# Mutating a minibinder against ribosome-binding factor A

A loop phenylalanine offers an aromatic ring at a site that also spans strands and helices of the target, ribosome-binding factor A. Facing it is a helical minibinder of 93 residues.

Target sequence: MDQKRLKRLEELLKEEIASLIASGEVRDPRVNTFVSVTRVEPSRDGSTAKVWVSCLSEEEGAAALAAQGLNSAAGFIQSQIGRRVRLRLTPVLRFLEDRGIREGFEMTEKIKEILKE

Starting binder: SRFLRAFANAMARLSEEELKIAFEYAQRGEPEKLVEYLRRALKSLDPENADEIDHIIDKVDAGLEDKEFFRNSGDYATFFLGLYHMMKALAAQ

Backbone model:
């Protein structure tokens, strides 16, 4: 899969997963609507994708707990994506706690730009 | 900056309920409602710095109009989380 197609897949997955979380369709009690998808990294062949999540709560382990719940629902989420969009292969999803490494940097820089005096 | 300091101090005082309401507006892709809610909530918390708060909120409002950066519903939620955490850190200094 070329870089343009991988980028489109990344954006599509980010949008669809965020929508499912926001609508409350992920019914695992560890996942609530205050979870944000911060980064998606599809594999080169599109068969798998890593999905980083963050949450509003600053309680220790809150984002890790959300990732656990999303992983428990990963098959459901994959199935819903396959029904909503046309993909040759719907990726197997793996959810990870976002510790603010990469997506945090880009958003942090945007926030600094917006708030710049 | 006194403007940013006042904004950060007010942001750090938002209750859990207020944070959830703001996050929901952001997550639903409603940046105008997010901005309106924050403006009202923050000025209620710190009316003596209302002008400073309005100044920063106006920048946020304009910044959220960048549709080349904010492309899907989740981008506003990520923005709000980042903004809140950054302002809370600033207020703690």
């Amino acid at each position: 899969m070329d870089q343009k197609r991988l980028k489109r897949l990344e954006e599509l997955l980010k949008e669809e997963i965020a929508s499912l979380i926001a609508s409350g369709e992920v019914r695992d009690p560890r996942v609530n609507t205050f979870v944000s998808v911060t980064r998606v990294e599809p594999s080169r062949d599109g068969s798998t994708a890593k999905v980083w999540v963050s949450c509003l709560s600053e309680e220790e382990g809150a984002a890790a707990l959300a990732a656990q719940g999303l992983n428990s629902a990963a098959g459901f989420i994959q199935s819903q994506i396959g029904r909503r969009v046309r993909l040759r292969l719907t990726p197997v999803l793996r959810f990870l706690e976002d510790r603010g490494i990469r997506e945090g940097f880009e958003m942090t820089e945007k926030i600094k730009e917006i708030l710049k005096e | 900056s006194r403007f940013l300091r006042a904004f950060a101090n007010a942001m750090a005082r938002l209750s859990e309920e207020e944070l959830k309401i703001a996050f929901e507006y952001a997550q639903r892709g409603e940046p105008e409602k997010l901005v309106e809610y924050l403006r009202r909530a923050l000025k209620s918390l710190d009316p003596e710095n209302a002008d400073e708060i309005d100044h920063i909120i106006d920048k946020v409002d304009a910044g959220l109009e960048d549709k080349e950066f904010f492309r899907n519903s989740g981008d506003y939620a990520t923005f709000f989380l980042g903004l809140y955490h950054m302002m809370k850190a600033l207020a703690a200094q």

All structures and changes in binding here come from computation, not measurement. Each round mutates the binder and compares it with the best design so far.

## Round 1: E24L, I56M, T78D

Does predicted binding rise after E24L, I56M and T78D?

Result: No, it stays about flat, and the starting design remains. In helix 5, D78 keeps threonine's hydrogen bond to target S36 and trades target M107 for T38 and a salt bridge with K14. M56 reaches target L115, but L24 loses target F34. Gains and losses may cancel.

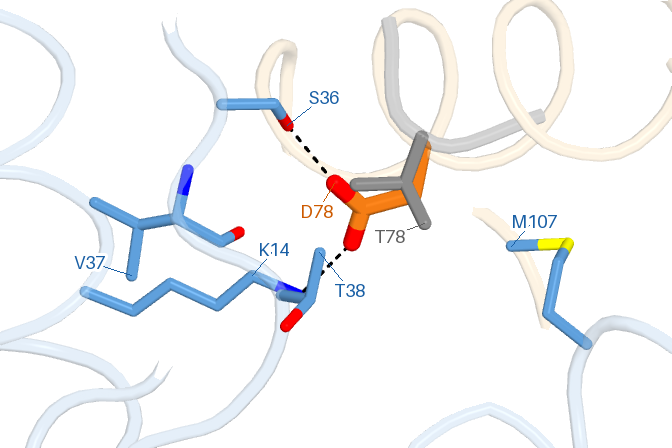
T78D near target K14, S36, T38 and M107, with the old side chain gray, the new one orange and target residues blue. Dashes in these pictures mark polar contacts in a single prediction; the text counts only contacts that most of the models share.

## Round 2: F69R

If the binder carried F69R, would its predicted binding get stronger?

Result: No, it would stay about the same, so F69 remains. This loop position keeps target K110 while exchanging contact with target M107 for a salt bridge to E113. Binder S73 also gains hydrogen bonding to target E15. The ring appears replaceable.

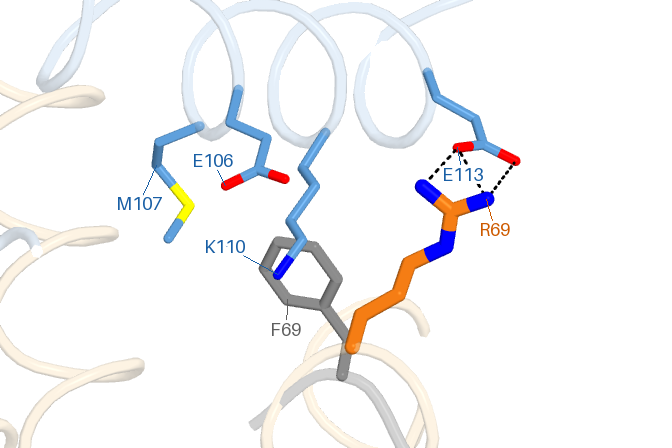
F69R beside target M107, K110 and E113.

## Round 3: F79M, M87W

Do F79M and M87W leave the target bound more firmly in the model?

Result: No, far less firmly, and both are dropped. In helix 5, F79 normally rests against target M107, I111 and I114, while M87 grazes target L115. The variant cannot be placed reliably, so losing the ring and adding bulk are only possible causes.

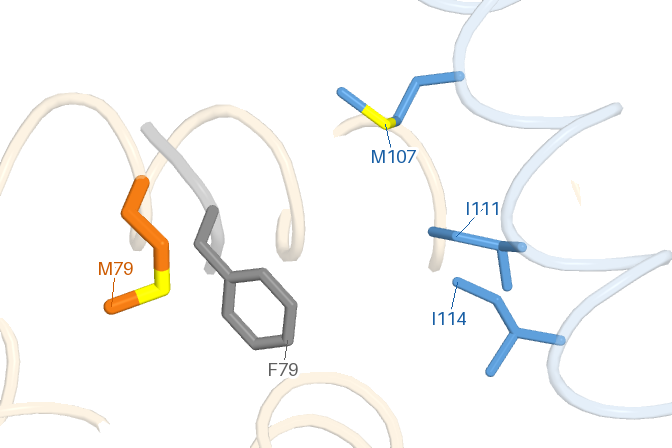
F79M with target M107, I111 and I114.

## Round 4: K20R, H55R

Do K20R and H55R weaken or strengthen predicted binding?

Result: Neither; it is roughly steady, and they are not kept. In helix 2, R20 preserves lysine's contact with target F34 and adds a hydrogen bond to T33, without evident benefit. Position 55, in helix 4, has no lasting target contact before or after.

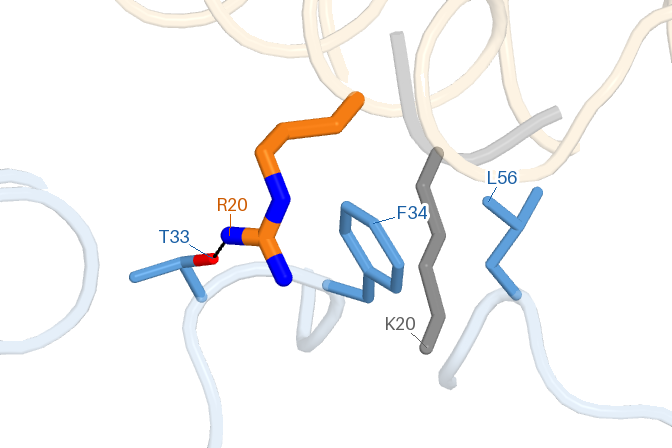
K20R near target T33, F34 and L56.

## Round 5: D66A, F69Y, F79Q

Does computed binding rise after D66A, F69Y and F79Q?

Result: No, it falls sharply, and the starting design stays. Alanine cannot form D66's salt bridge with target K110, tyrosine adds a hydroxyl to the ring against target M107 and K110, and glutamine brings a polar amide to F79's hydrophobic patch. Any could contribute, and the variant's placement is too uncertain to say more.

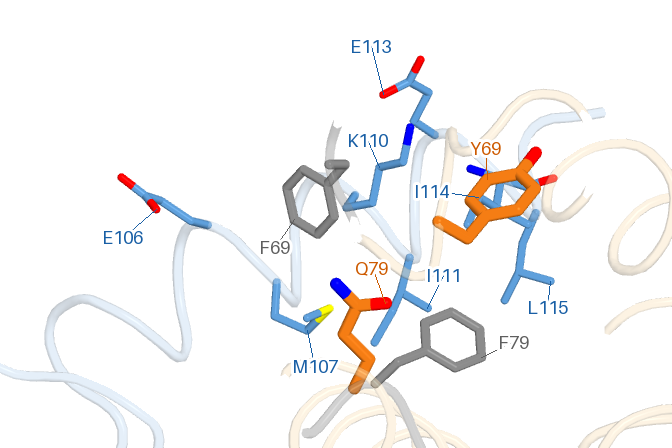
F69Y and F79Q, laid onto the earlier design's pose, with target M107, K110, I111 and I114.

## Round 6: L19S, L81D, M86Q

With L19S, L81D and M86Q, would modelled binding get stronger?

Result: No, it would be much the same, so none is kept. S19 and D81 only graze target L56, which both leucines pressed against, and D81 also loses target S54 and C55. Q86 keeps target I111 but loses K112. Although binder M87 gains target L115, the contacts do not readily explain this tolerance.

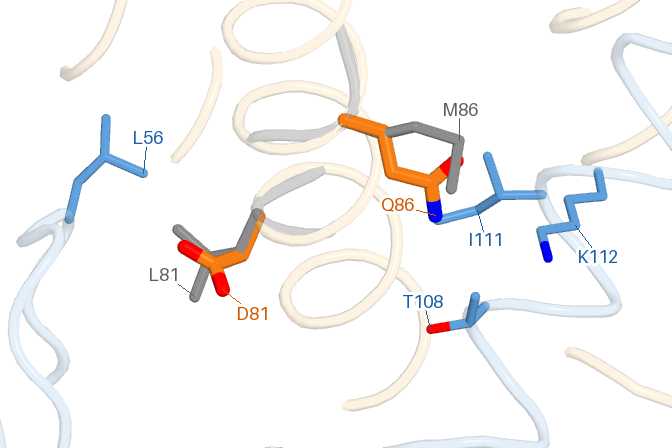
M86Q and L81D near target L56, I111 and K112, with the old binder laid onto the new pose.

## Round 7: L4I, L83K, Y84L

Are L4I, L83K and Y84L expected to leave the target more firmly bound?

Result: No, much less firmly, and all are discarded. Beforehand, L4 in helix 1 rests on target L115, while in helix 5 L83 skims target I111 and L115, and Y84 skims E58. No dependable bound arrangement emerges afterward. Lysine's charge beside hydrophobic residues is a plausible cause, though untested alone.

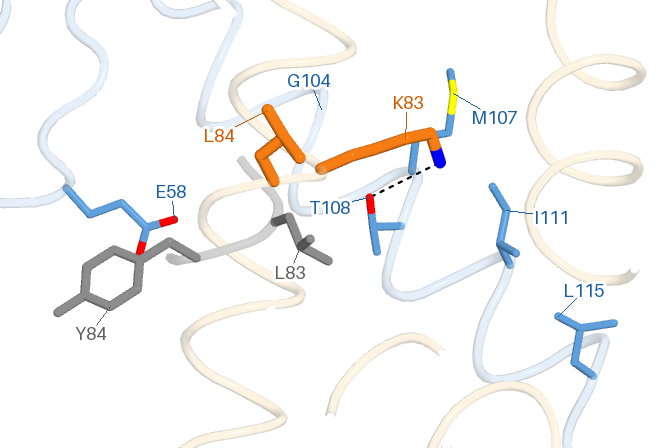
L83K and Y84L with target E58, I111 and L115.

## Round 8: E24K, L81I, Y84W

Do E24K, L81I and Y84W weaken or strengthen computed binding?

Result: They strengthen it, and all enter the best design so far. Where tyrosine only brushed target E58, W84 lies along the target's L56, S57 and E58 loop. K24 retains target F34, and I81 retains target S54, C55 and L56. Binder F23 and F80 also gain target L56. The broader ring may cover this loop better, but the mutations share the credit.

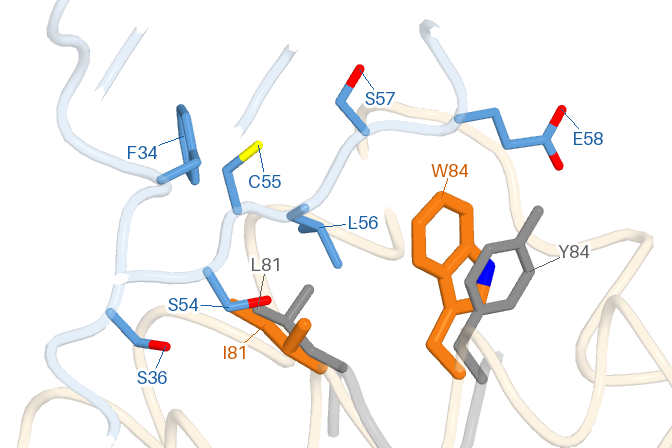
L81I and Y84W beside target S54, C55, L56, S57 and E58.

## Round 9: F23L

Is binding predicted to rise after F23L?

Result: No, it falls, so F23 stays. In helix 2, leucine keeps target L56 but contacts S36 in place of F34. Nearby, binder K24 loses target F34, and binder Q27 loses target A22 and T33. Ring-against-ring packing probably helps seat this helix.

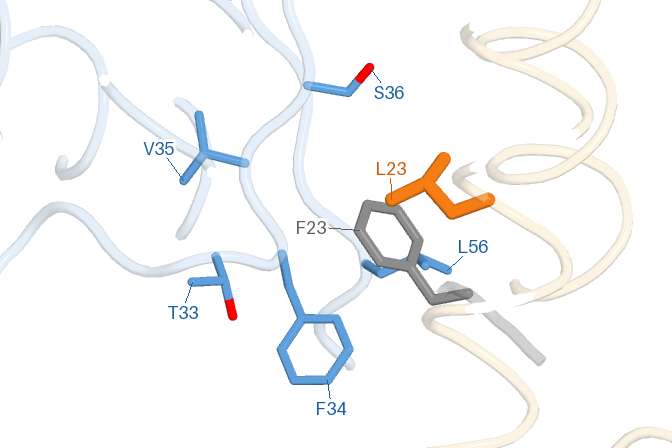
F23L with target F34, S36 and L56.

## Round 10: I56W, V60W

If the binder carried I56W and V60W, would predicted binding get stronger?

Result: No, it would weaken instead, and neither is kept. The original helix 4 residues hardly reach the target, whereas W56 meets target L115 and E117, and W60 meets I114. The added contacts do not explain the decline, though binder K24 does lose target F34.

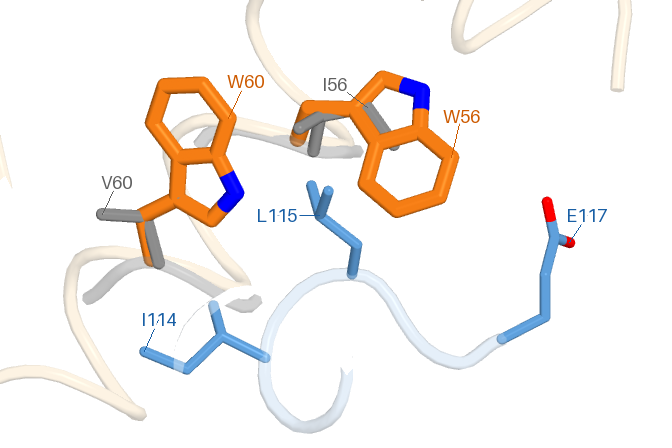
I56W and V60W near target I114, L115 and E117.

## Round 11: L19I, Q27S, G82M

Do L19I, Q27S and G82M leave the modelled target more firmly held?

Result: No, less firmly, so they are dropped. I19 packs closer to target L56, but the short S27 lacks glutamine's contact with target A22 and hydrogen bond to the T33 backbone. M82 reaches target G104, M107 and T108. The binder shifts, perhaps to accommodate methionine where glycine sat, and its R71 loses a salt bridge with target E11.

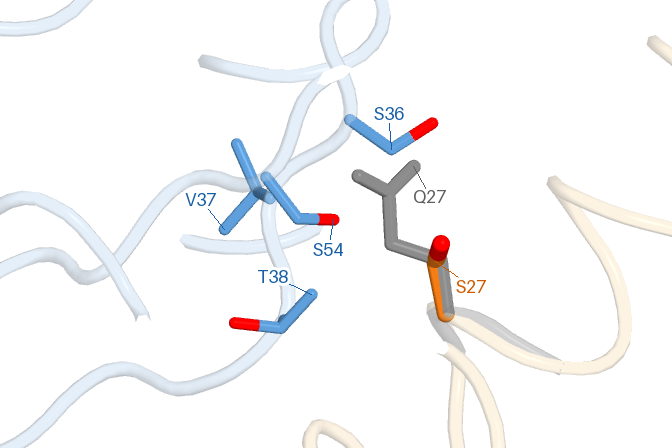
Q27S near target S36, V37 and T38, with the old binder laid onto the new pose.

## Round 12: K59I, I81W

Does modelled binding rise after K59I and I81W?

Result: No, it falls steeply, and neither carries forward. In helix 4, I59 touches target I114 and E117 but cannot make lysine's hydrogen bond to the target K116 backbone. W81 keeps target L56 and loses S54 and C55. Round 6 tolerates losing those contacts, so tryptophan's bulk or the missing lysine seems a likelier cause.

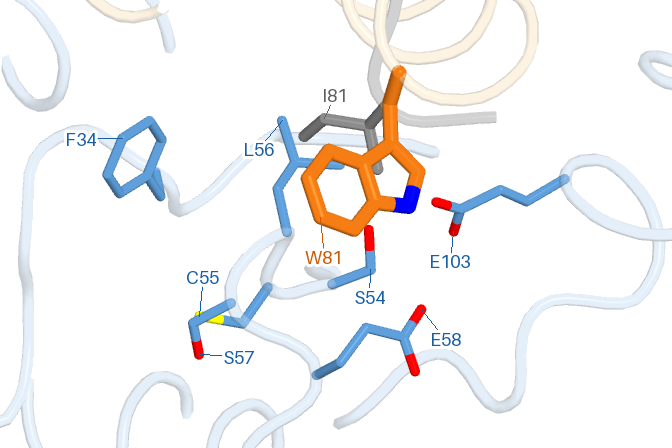
I81W beside target S54, C55 and L56.

## Round 13: T78L, F79V

Would T78L and F79V make computed binding stronger?

Result: No, it would weaken, so both are set aside. L78 still touches target T38 and M107 but has no hydroxyl to bond with the target V37 backbone. The smaller V79 keeps target M107 and loses I111. Either loss could matter.

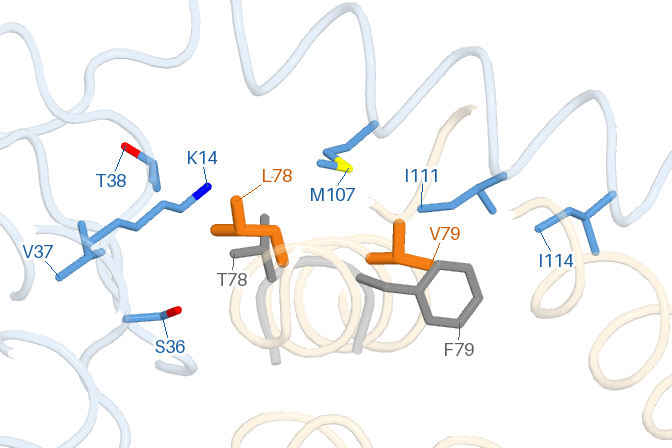
T78L and F79V with target V37, T38, M107 and I111.

## Round 14: L19F, F23L, D66W

Are L19F, F23L and D66W predicted to leave the target more firmly bound?

Result: No, far less firmly, and none is kept. They add bulk near target L56, remove the ring against target F34 and eliminate the charge paired with target K110. The new contacts cannot be assigned with confidence. F23L alone costs less, suggesting that the other mutations add to the damage.

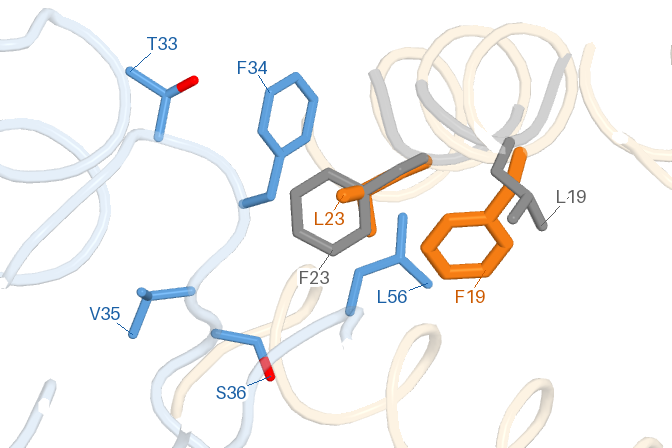
F23L and L19F, laid onto the earlier design's pose, near target F34 and L56.

## Round 15: N72T, A77T

Do N72T and A77T weaken or strengthen predicted binding?

Result: They strengthen it greatly, and both join the best design so far. The old residues make only glancing contact. Now loop residue T72 rests on target E15, while T77 in helix 5 hydrogen-bonds to target S36, as does the backbone of binder T78. A short hydroxyl side chain seems well matched to this strand's serine, although neither mutation is tested alone.

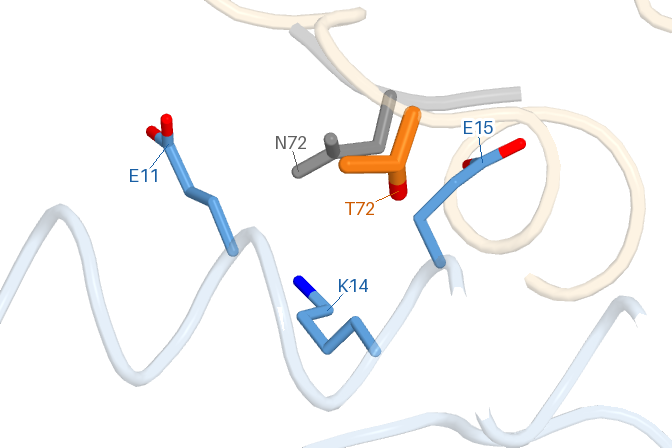
N72T near target E11, K14 and E15.

## Round 16: K59V, L83R

Is binding expected to rise after K59V and L83R?

Result: No, it falls a long way, and both are discarded. V59 loses the hydrogen bond to the target K116 backbone, and R83 finds no stable partner where leucine bordered target I111 and L115. The binder shifts, parting its L4 from target L115 and its D66 from target K110. As in round 7, charge at position 83 is suspect, but so is losing K59.

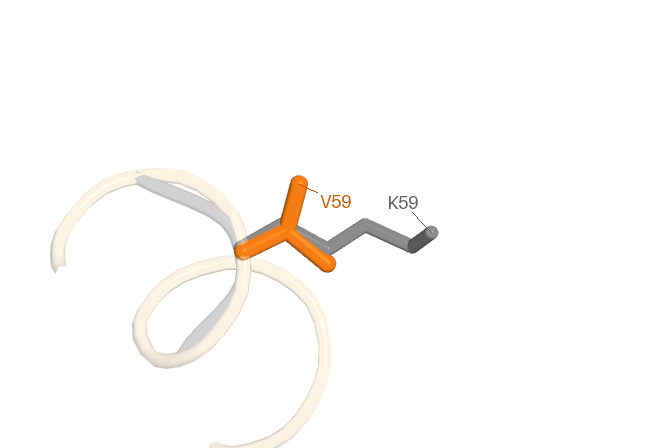
K59V, with the old binder laid onto the new pose and no target residue close enough to draw.

## Round 17: G74A

If the binder carried G74A, would modelled binding get stronger?

Result: Yes, it would, and the mutation is kept. In helix 5, glycine only skims target S36 and V37. Alanine nestles against target K14 and V37, and its backbone hydrogen-bonds to target S36. The methyl group probably fills a small gap and may also steady the helix.

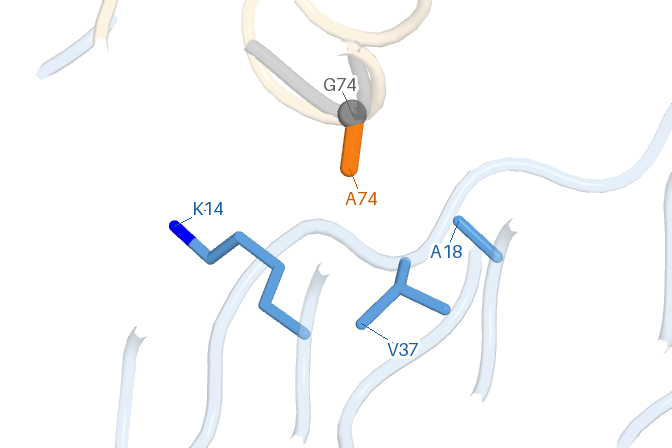
G74A beside target K14, A18 and V37.

## The final design and what the target wants

The best design overall carries E24K, N72T, G74A, A77T, L81I and Y84W, and is predicted to bind far better than the start.

Final binder: SRFLRAFANAMARLSEEELKIAFKYAQRGEPEKLVEYLRRALKSLDPENADEIDHIIDKVDAGLEDKEFFRTSADYTTFFIGLWHMMKALAAQ

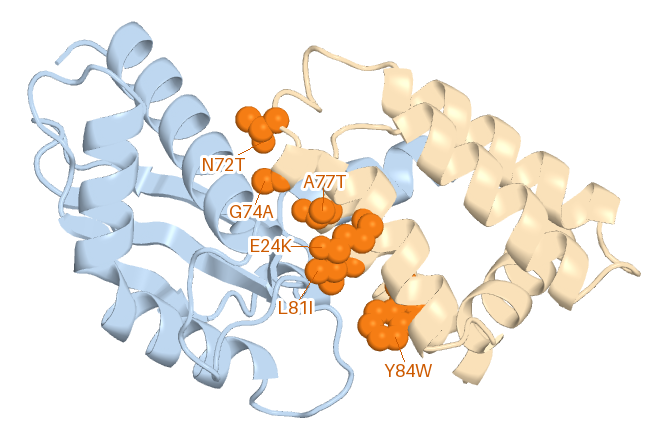
The whole final complex, with the target pale blue, the binder pale orange and side chains that differ from the start as orange spheres.

The predictions favor an interface centered on binder helix 5. Against the target strand from S36 to T38, they favor small side chains: alanine at 74 and hydrogen-bonding threonines at 77 and 78, with T72 alongside. Target loops appear to suit aromatic rings, with binder F23 against target F34 and binder W84 across target L56 to E58. Only F23 and A74 have support from single mutations.

Along the target helix bearing M107, I111 and L115, the predictions favor hydrophobic binder residues F79 and L83. The best design also retains polar links from its K59, D66 and Q27 to target K116, K110 and T33, respectively.

Combined mutations argue, less conclusively, against replacing F79, placing positive charge at binder position 83, or adding bulk at 56, 60, 81 and 82. Extra contacts alone do not ensure better predicted binding; the favored side chains add them while leaving the binder seated as before.